Reshaping an antibody against a Roadblock/LAMTOR2 domain

The target is a Roadblock/LAMTOR2 domain-containing protein from the archaeal order Methanomicrobiales, possibly just one domain of it. The site spans its N-terminal helix, a strand with flanking loops, and its C-terminal end. The binder is an antibody Fv. Every structure and outcome here is computed, and none is measured in an assay.

Target: MLKQILNKFLILHDVQAAIVIQENGEIIQSMKSGIMIKEELQEVIATIMLDSKKTAAQFGNASLSMVFVEFSDHFLILGPVMEEFYLVVIAKNTANIGQITYEMKKNQDAIVSLL

Starting design: VH: QVQLVQSGAEMKKPGSSVKVSCKASGGSFRKSSFDWVRQAPGQGLEWMGGIFVILDKTKYAEKFQGRLTITADRATNTAYMELSSLRFEDTAIYYCARDLSDLFSDIDQAYWGQGTLVTVSS VL: DIVMTQSPLSLPVTPGEPASISCRSNQSPPDSDGYSFINWYLQRPGQSPQVLIYFDSKRAPGVPDRFSGSGSGTDFTLKISRVEAEDVGVYYCMQATVTSYTFGPGTKVDIK

Structure prediction before any mutation:
């Protein structure tokens, strides 16, 4: 079900994790390959998304579309799927961000239908 | 250790209902999905439906919609199926299968219960 | 519903010999990307089924690397590079791309 859609991200070059997470930090479903992720990340993701929504609110009715966080060797790409739910992709900094964001948008409705 | 223990064999009459339990131990129950698969005597496997516990979302094979109810009880870590309006052809072994994964560990495993024989006869 | 077929339905083998099982769907899943989710299961005599392969080709934990899955579109294959005596049983493919999920009829693998 939801794992099937998340696996579409894991087959992309240098993608290491795909996660559906609630605004409160609850992980609904995840898949990963070749990466160890600490529990603290889920609280950090929730904080990033909440603060990003507050930032978007400063522009009137603007809604959050995507958040990119770049580390020295990784990207964290976050996008809303629907109210209270977000899709998070973790990839090496050599990954094709355009391909990842395209797939995130393309599969949004399918993910919504399973939530 | 992760284990799935199903309820015991049942003898049922046509037109009645049966409820089969699947008690899970180990791992996070709510981060699991459970599927029910049956096997009639001498036949292959047939997927019936499943539940994604954390969202309390169910899916049913079209053939069983209206007669099959799948539930999960987080307080007892038990998944259930209930099949109503039993027919002779519902005689089968009923299996529960658990899919369990965890982002923070390398656990990504599927587990099957031992099966529950349900015999429908008059 | 998507109908899955398997070939052969019966496969006698000699230990050490390779084996190959085909699985075919009667139509492509509605996912227009051509993406599919085919799982493979083994049911040994008198036992519950166990998963061997997820997502066409990903081995489940604890499954030996002599098992491999491949395929795309409507055609999928499970290969056993060197059959062992413990590999006897019925092998099922299942499409998990669309609801209702459907199994193939099974391939019985037996020692000659």

Binder residues carry H: for the heavy chain or L: for the light chain, and unprefixed residues are the target's. Numbering is sequential along each chain. The starting design is the first lead.

Mutant 1. H:Leu55→Gln/H:Asp106→Leu would impair recognition of the target. True? Prediction: true, and severely. In the current lead, H:Leu55 in CDR-H2 rests against Ile28 and Leu115, while H:Asp106 in CDR-H3 forms a salt bridge with Lys32. The mutant yields no reliable binding geometry. A polar group on a hydrophobic patch and a lost charge pair are both plausible causes.

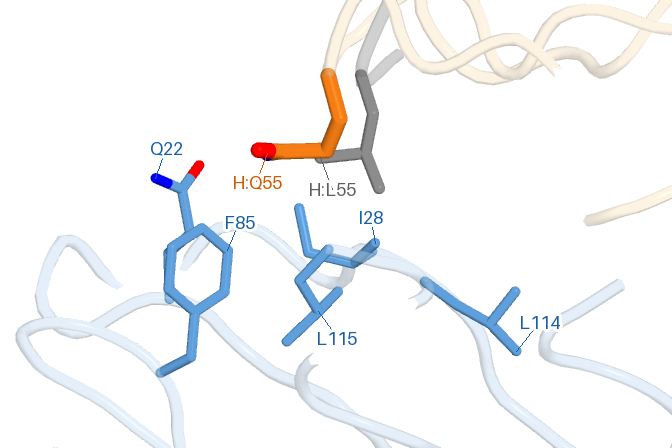
H:Leu55→Gln near Ile28 and Leu115, with the old side chain gray, the new one orange and target residues blue. Throughout, dashed lines are the polar contacts of just the one model drawn; the description keeps to bonds found in a majority of the models.

Mutant 2. Is H:Asp102→Trp/H:Phe104→Tyr expected to be affinity-enhancing or affinity-reducing? Prediction: strongly reducing. Within CDR-H3, H:Asp102 only grazes Lys32, but H:Phe104 nestles among Ile27, Ile37, Lys38, Glu39 and Gln42. The mutant cannot be placed with confidence. The added hydroxyl or the bulky indole may be hard to accommodate.

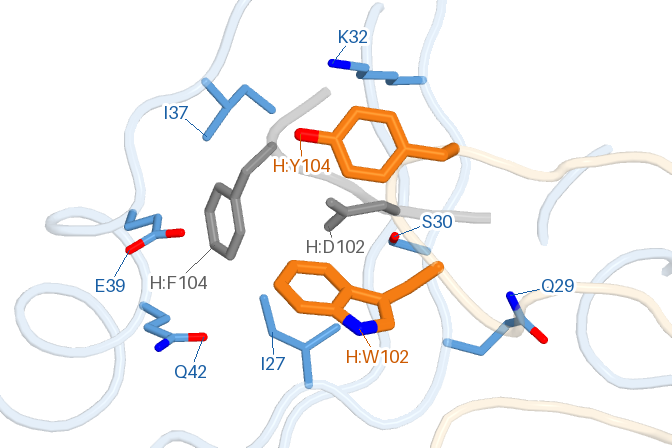
H:Asp102→Trp/H:Phe104→Tyr laid onto the lead's pose, near Ile27, Lys32 and Ile37.

Mutant 3. Does H:Leu103→Met/H:Phe104→Arg reduce the binder's affinity? Prediction: yes, greatly. H:Met103 keeps leucine's contacts with Ile19, Ile27 and Ile37, but loses Ser30 and Lys32, including the backbone hydrogen bond to the latter. H:Arg104 merely brushes Glu39. Giving up the ring's packing probably costs more than a nearby opposite charge can repay.

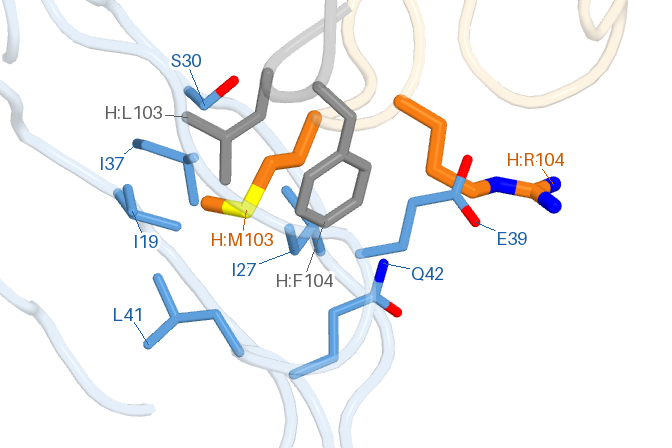
H:Leu103→Met/H:Phe104→Arg among Ile19, Ile27, Ile37 and Glu39.

Mutant 4. Does H:Ser105→Thr/H:Asp108→Thr favour or disfavour binding? Prediction: it disfavours binding. These CDR-H3 edits remove the backbone hydrogen bond from H:Ser105 to Lys32 and the salt bridge from H:Asp108 to Lys3. Both threonines only skim Lys3, and a neutral hydroxyl is likely a poor substitute for a carboxylate beside lysine.

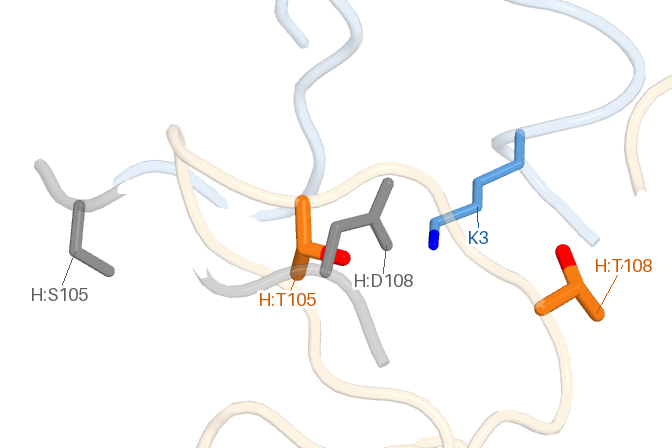
H:Ser105→Thr/H:Asp108→Thr beside Lys3, with the old binder laid onto the new pose.

Mutant 5. Judge H:Asp102→Asn/H:Asp108→Tyr: does binding drop? Prediction: yes, steeply, and no dependable complex emerges. Both edits strip negative charge from CDR-H3, one near Lys32 and one paired with Lys3. Losing the H:Asp108 salt bridge is a suspect again, although the two edits cannot be separated.

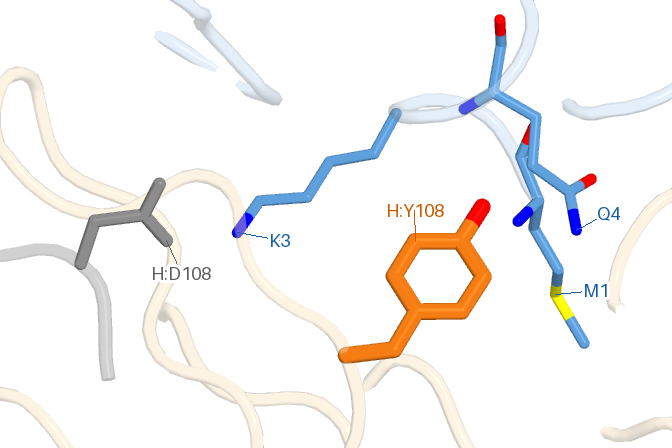
H:Asp108→Tyr laid onto the lead's pose, near Met1, Lys3 and Gln4.

Mutant 6. L:Phe55→Thr would impair recognition. True? Prediction: true. The CDR-L2 phenylalanine lies against Asn7 on the helix and Met31 on the strand, whereas threonine hardly reaches Asn7. This single edit suggests that a large, flat side chain is needed to span the two.

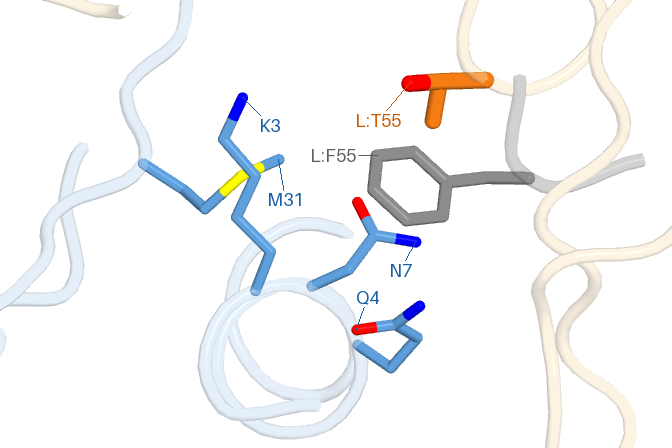
L:Phe55→Thr near Asn7 and Met31.

Mutant 7. Should H:Leu103→Tyr enhance or reduce affinity? Prediction: it should reduce it. Leucine tucks in among Ile19, Ile27, Ser30, Lys32 and Ile37, but tyrosine lies against Met36 instead. The binder repositions, and H:Phe104 loses Ile27. The ring seems too large to sit comfortably in leucine's place.

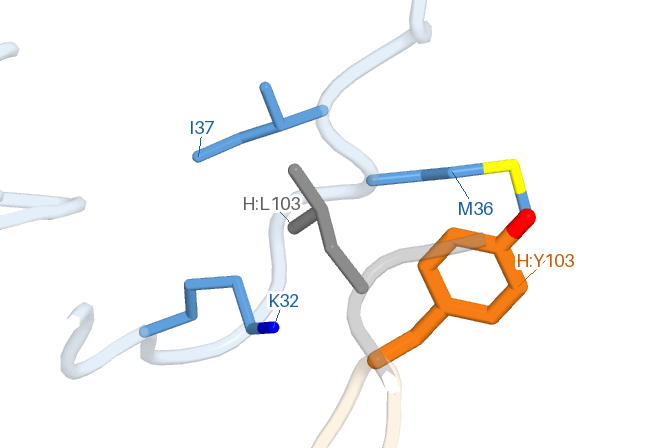
H:Leu103→Tyr near Lys32, Met36 and Ile37, with the old binder laid onto the new pose.

Mutant 8. Does L:Tyr101→Phe lower affinity for the target? Prediction: no, it raises it. This CDR-L3 tyrosine makes only glancing contact with Met1 and Gln4. Phenylalanine settles against Met1, and L:Val98 gains a backbone-to-backbone hydrogen bond with that residue. Removing the hydroxyl presumably makes a better partner for the nonpolar methionine. This mutant becomes the current lead.

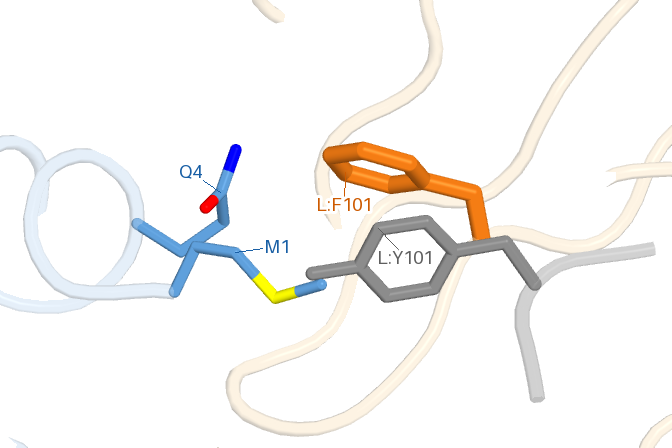
L:Tyr101→Phe beside Met1 and Gln4.

Mutant 9. Is binding favoured or disfavoured by L:Phe55→Gln/L:Thr97→Trp? Prediction: heavily disfavoured. L:Gln55 retains only faint contact with Asn7 and Met31. In CDR-L3, L:Trp97 just skims Gln4, as threonine did. The binder shifts, and H:Lys57 loses its hydrogen bond to the Leu115 backbone. This fits a need for the L:Phe55 ring, though tryptophan may share the blame.

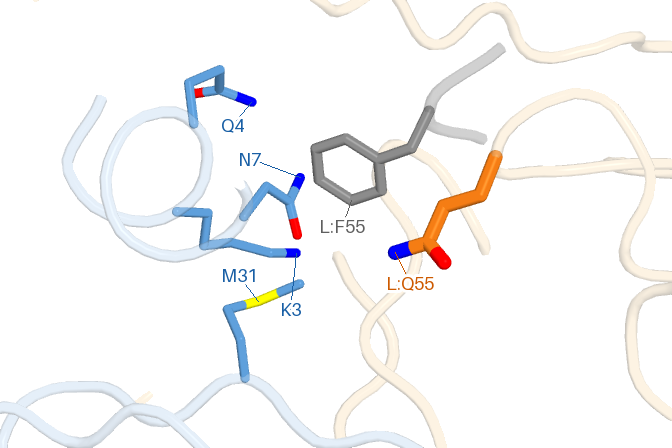
L:Phe55→Gln near Lys3, Asn7 and Met31.

Mutant 10. Consider H:Leu103→Lys/L:Ser100→Leu: does binding fall? Prediction: yes, sharply. H:Lys103 makes a backbone hydrogen bond to Ser30 but abandons the isoleucines and the bond to Lys32. In CDR-L3, L:Leu100 loses even serine's slight touch on Met1, and the binder moves. A positive charge probably suits neither the isoleucines nor neighbouring Lys32.

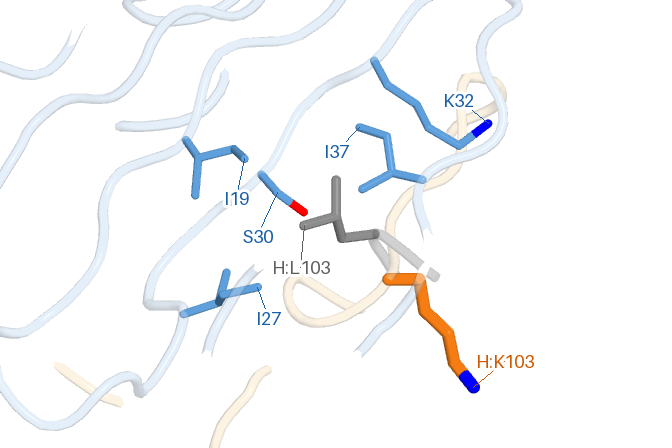
H:Leu103→Lys near Ile19, Ile27, Ser30, Lys32 and Ile37.

Mutant 11. H:Leu103→Tyr/H:Phe104→Ser would impair recognition. True? Prediction: true. This time H:Tyr103 reaches Ile27 and Ile37, with backbone hydrogen bonds to Ser30 and Lys32, perhaps because its smaller neighbour leaves room. But H:Ser104 makes almost no contact, and H:Ser105 loses its bond to Lys32. Moving the ring one position along apparently cannot replace H:Phe104.

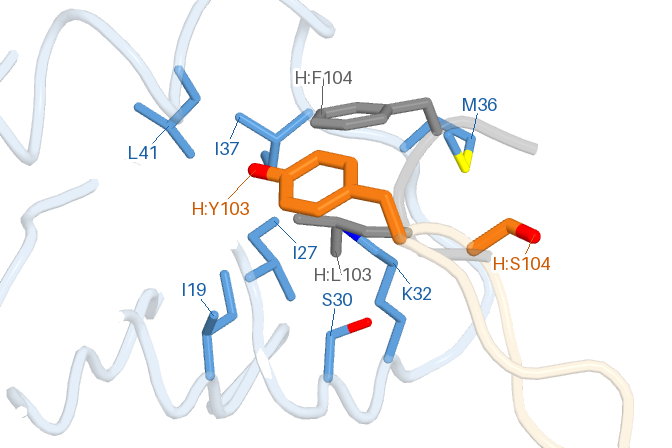
H:Leu103→Tyr/H:Phe104→Ser near Ile27, Ser30, Lys32 and Ile37.

Mutant 12. Is L:Ser32→Leu/L:Phe37→Arg expected to enhance or reduce affinity? Prediction: to reduce it. In CDR-L1, L:Leu32 reaches Gln4 and Lys8, where serine had no lasting contact. However, L:Arg37 trades the ring's packing against Gln4 and Asn7 for slight contact with Asn7, Leu10 and Ile11. Arginine may be a poor match for this lysine-bearing helix.

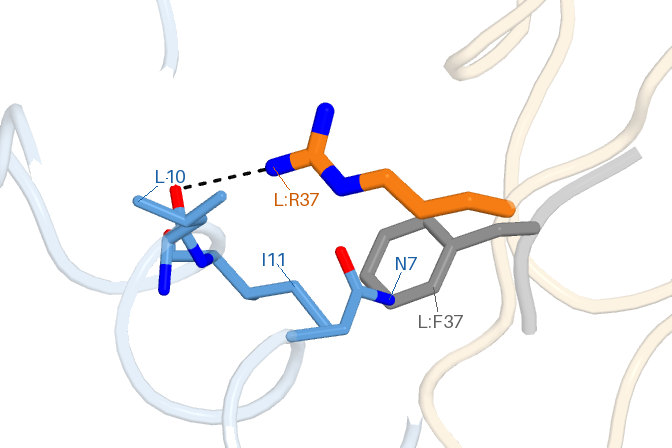
L:Phe37→Arg near Asn7, Leu10 and Ile11, with the old binder laid onto the new pose.

Mutant 13. Does H:Leu103→Pro/L:Phe37→Trp reduce affinity? Prediction: no, it increases it. L:Trp37 keeps Gln4 and Asn7, extends to Lys8 and Ile11, and hydrogen-bonds to the Gln4 backbone. H:Pro103 covers less than leucine but retains Ile27 and the backbone bond to Lys32. The broader indole is an appealing explanation, and proline may stiffen CDR-H3, but neither edit is tested alone. Both pass into the current lead.

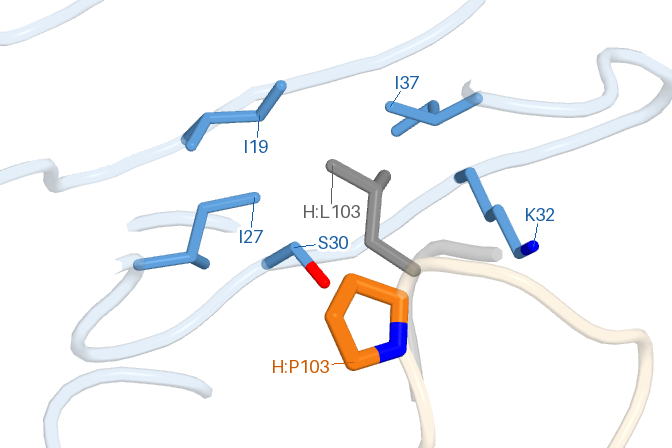
H:Leu103→Pro near Ile27, Ser30 and Lys32.

Mutant 14. Does H:Ser105→Tyr/L:Thr97→Tyr favour binding or disfavour it? Prediction: it strongly disfavours it. H:Tyr105 loses the backbone hydrogen bond to Lys32 and finds no stable partner, while H:Pro103 comes off Ile27. L:Tyr97 remains as marginal to Met1 and Gln4 as threonine was. Extra bulk may disturb the seating of CDR-H3.

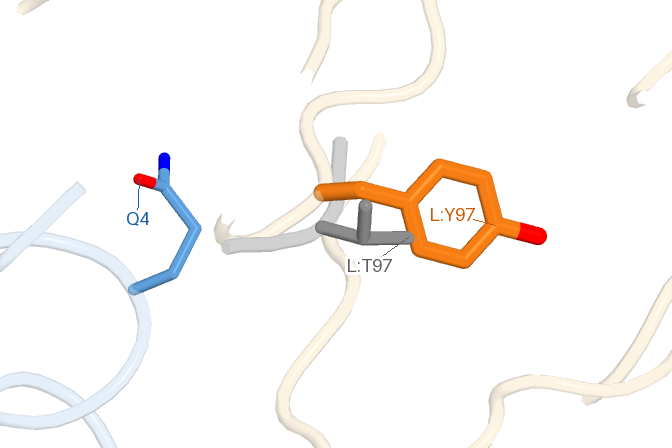
L:Thr97→Tyr beside Gln4.

Mutant 15. Judge H:Ser101→Asn/H:Asp106→Glu: does binding drop? Prediction: no, it climbs. In the current lead's CDR-H3, H:Ser101 hydrogen-bonds to Lys3, and H:Asp106 now only grazes Lys32. H:Asn101 bonds to both Lys3 and Gln29, and H:Glu106 lies against Met36, although H:Asp99 loses its salt bridge to Lys3. Longer reach with similar polarity may help at either position. This mutant becomes the current lead.

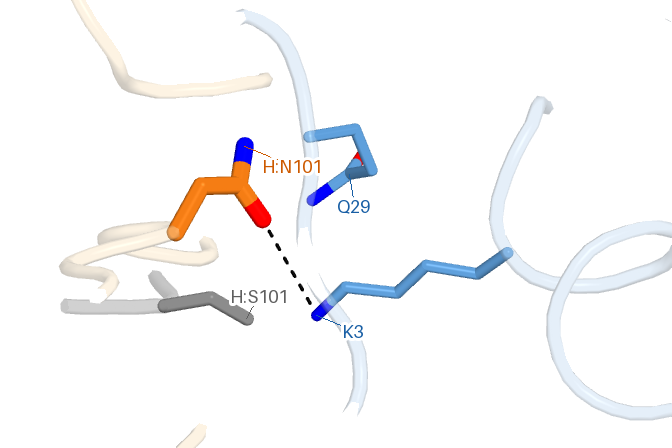
H:Ser101→Asn with Lys3 and Gln29.

Mutant 16. H:Asp108→Leu/L:Tyr35→Asp would impair recognition. True? Prediction: true, by a wide margin. H:Leu108 cannot keep the salt bridge to Lys3. In CDR-L1, L:Tyr35 contacts Ile5, Lys8, Asn107 and Ala110 and hydrogen-bonds to Asn107, whereas aspartate keeps only Lys8, through a salt bridge. That charge pair and a restored H:Asp99 bridge to Lys3 apparently fail to cover the losses.

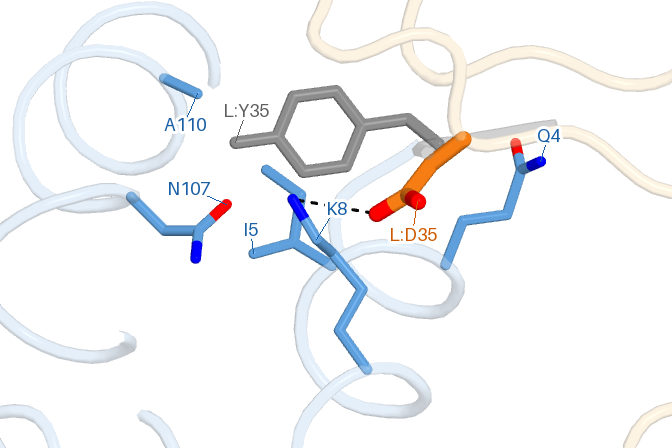
L:Tyr35→Asp near Ile5, Lys8, Asn107 and Ala110.

The best design overall is mutant 15, which carries H:Ser101→Asn/H:Leu103→Pro/H:Asp106→Glu/L:Phe37→Trp/L:Tyr101→Phe. It is predicted to bind far better than the starting design, with a confidently modelled interface.

Final design: VH: QVQLVQSGAEMKKPGSSVKVSCKASGGSFRKSSFDWVRQAPGQGLEWMGGIFVILDKTKYAEKFQGRLTITADRATNTAYMELSSLRFEDTAIYYCARDLNDPFSEIDQAYWGQGTLVTVSS VL: DIVMTQSPLSLPVTPGEPASISCRSNQSPPDSDGYSWINWYLQRPGQSPQVLIYFDSKRAPGVPDRFSGSGSGTDFTLKISRVEAEDVGVYYCMQATVTSFTFGPGTKVDIK

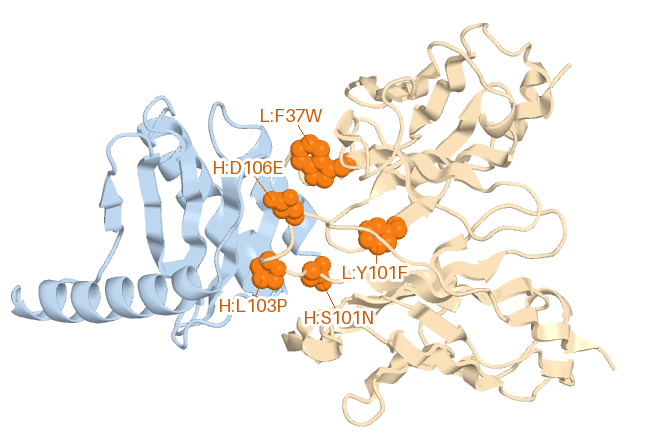
The whole final complex, with the target pale blue, the binder pale orange and side chains that differ from the start as orange spheres.

What does this target want from a binder? The predictions favour aromatic coverage of its N-terminal end: L:Phe101 on Met1, L:Trp37 along Gln4 to Ile11, L:Phe55 spanning Asn7 and Met31, and L:Tyr35 reaching from Lys8 to Asn107. In CDR-H3 they favour H:Phe104 against Ile27 and Ile37, beside a compact, nonpolar residue at H:103. Polar anchors complete the fit: H:Asp108 pairs with Lys3, H:Asn101 links Lys3 and Gln29, and the backbones of H:Pro103 and small H:Ser105 bond to Lys32. H:Leu55 covers Ile28 and Leu115, and H:Glu106 rests against Met36.

The predictions argue against trading these rings for small or charged side chains, placing tyrosine or lysine at H:103, enlarging H:Ser105, or removing the charge at H:108. Only the preferences at L:55 and L:101 and the cost of tyrosine at H:103 rest on single edits, so the rest of this advice is more tentative.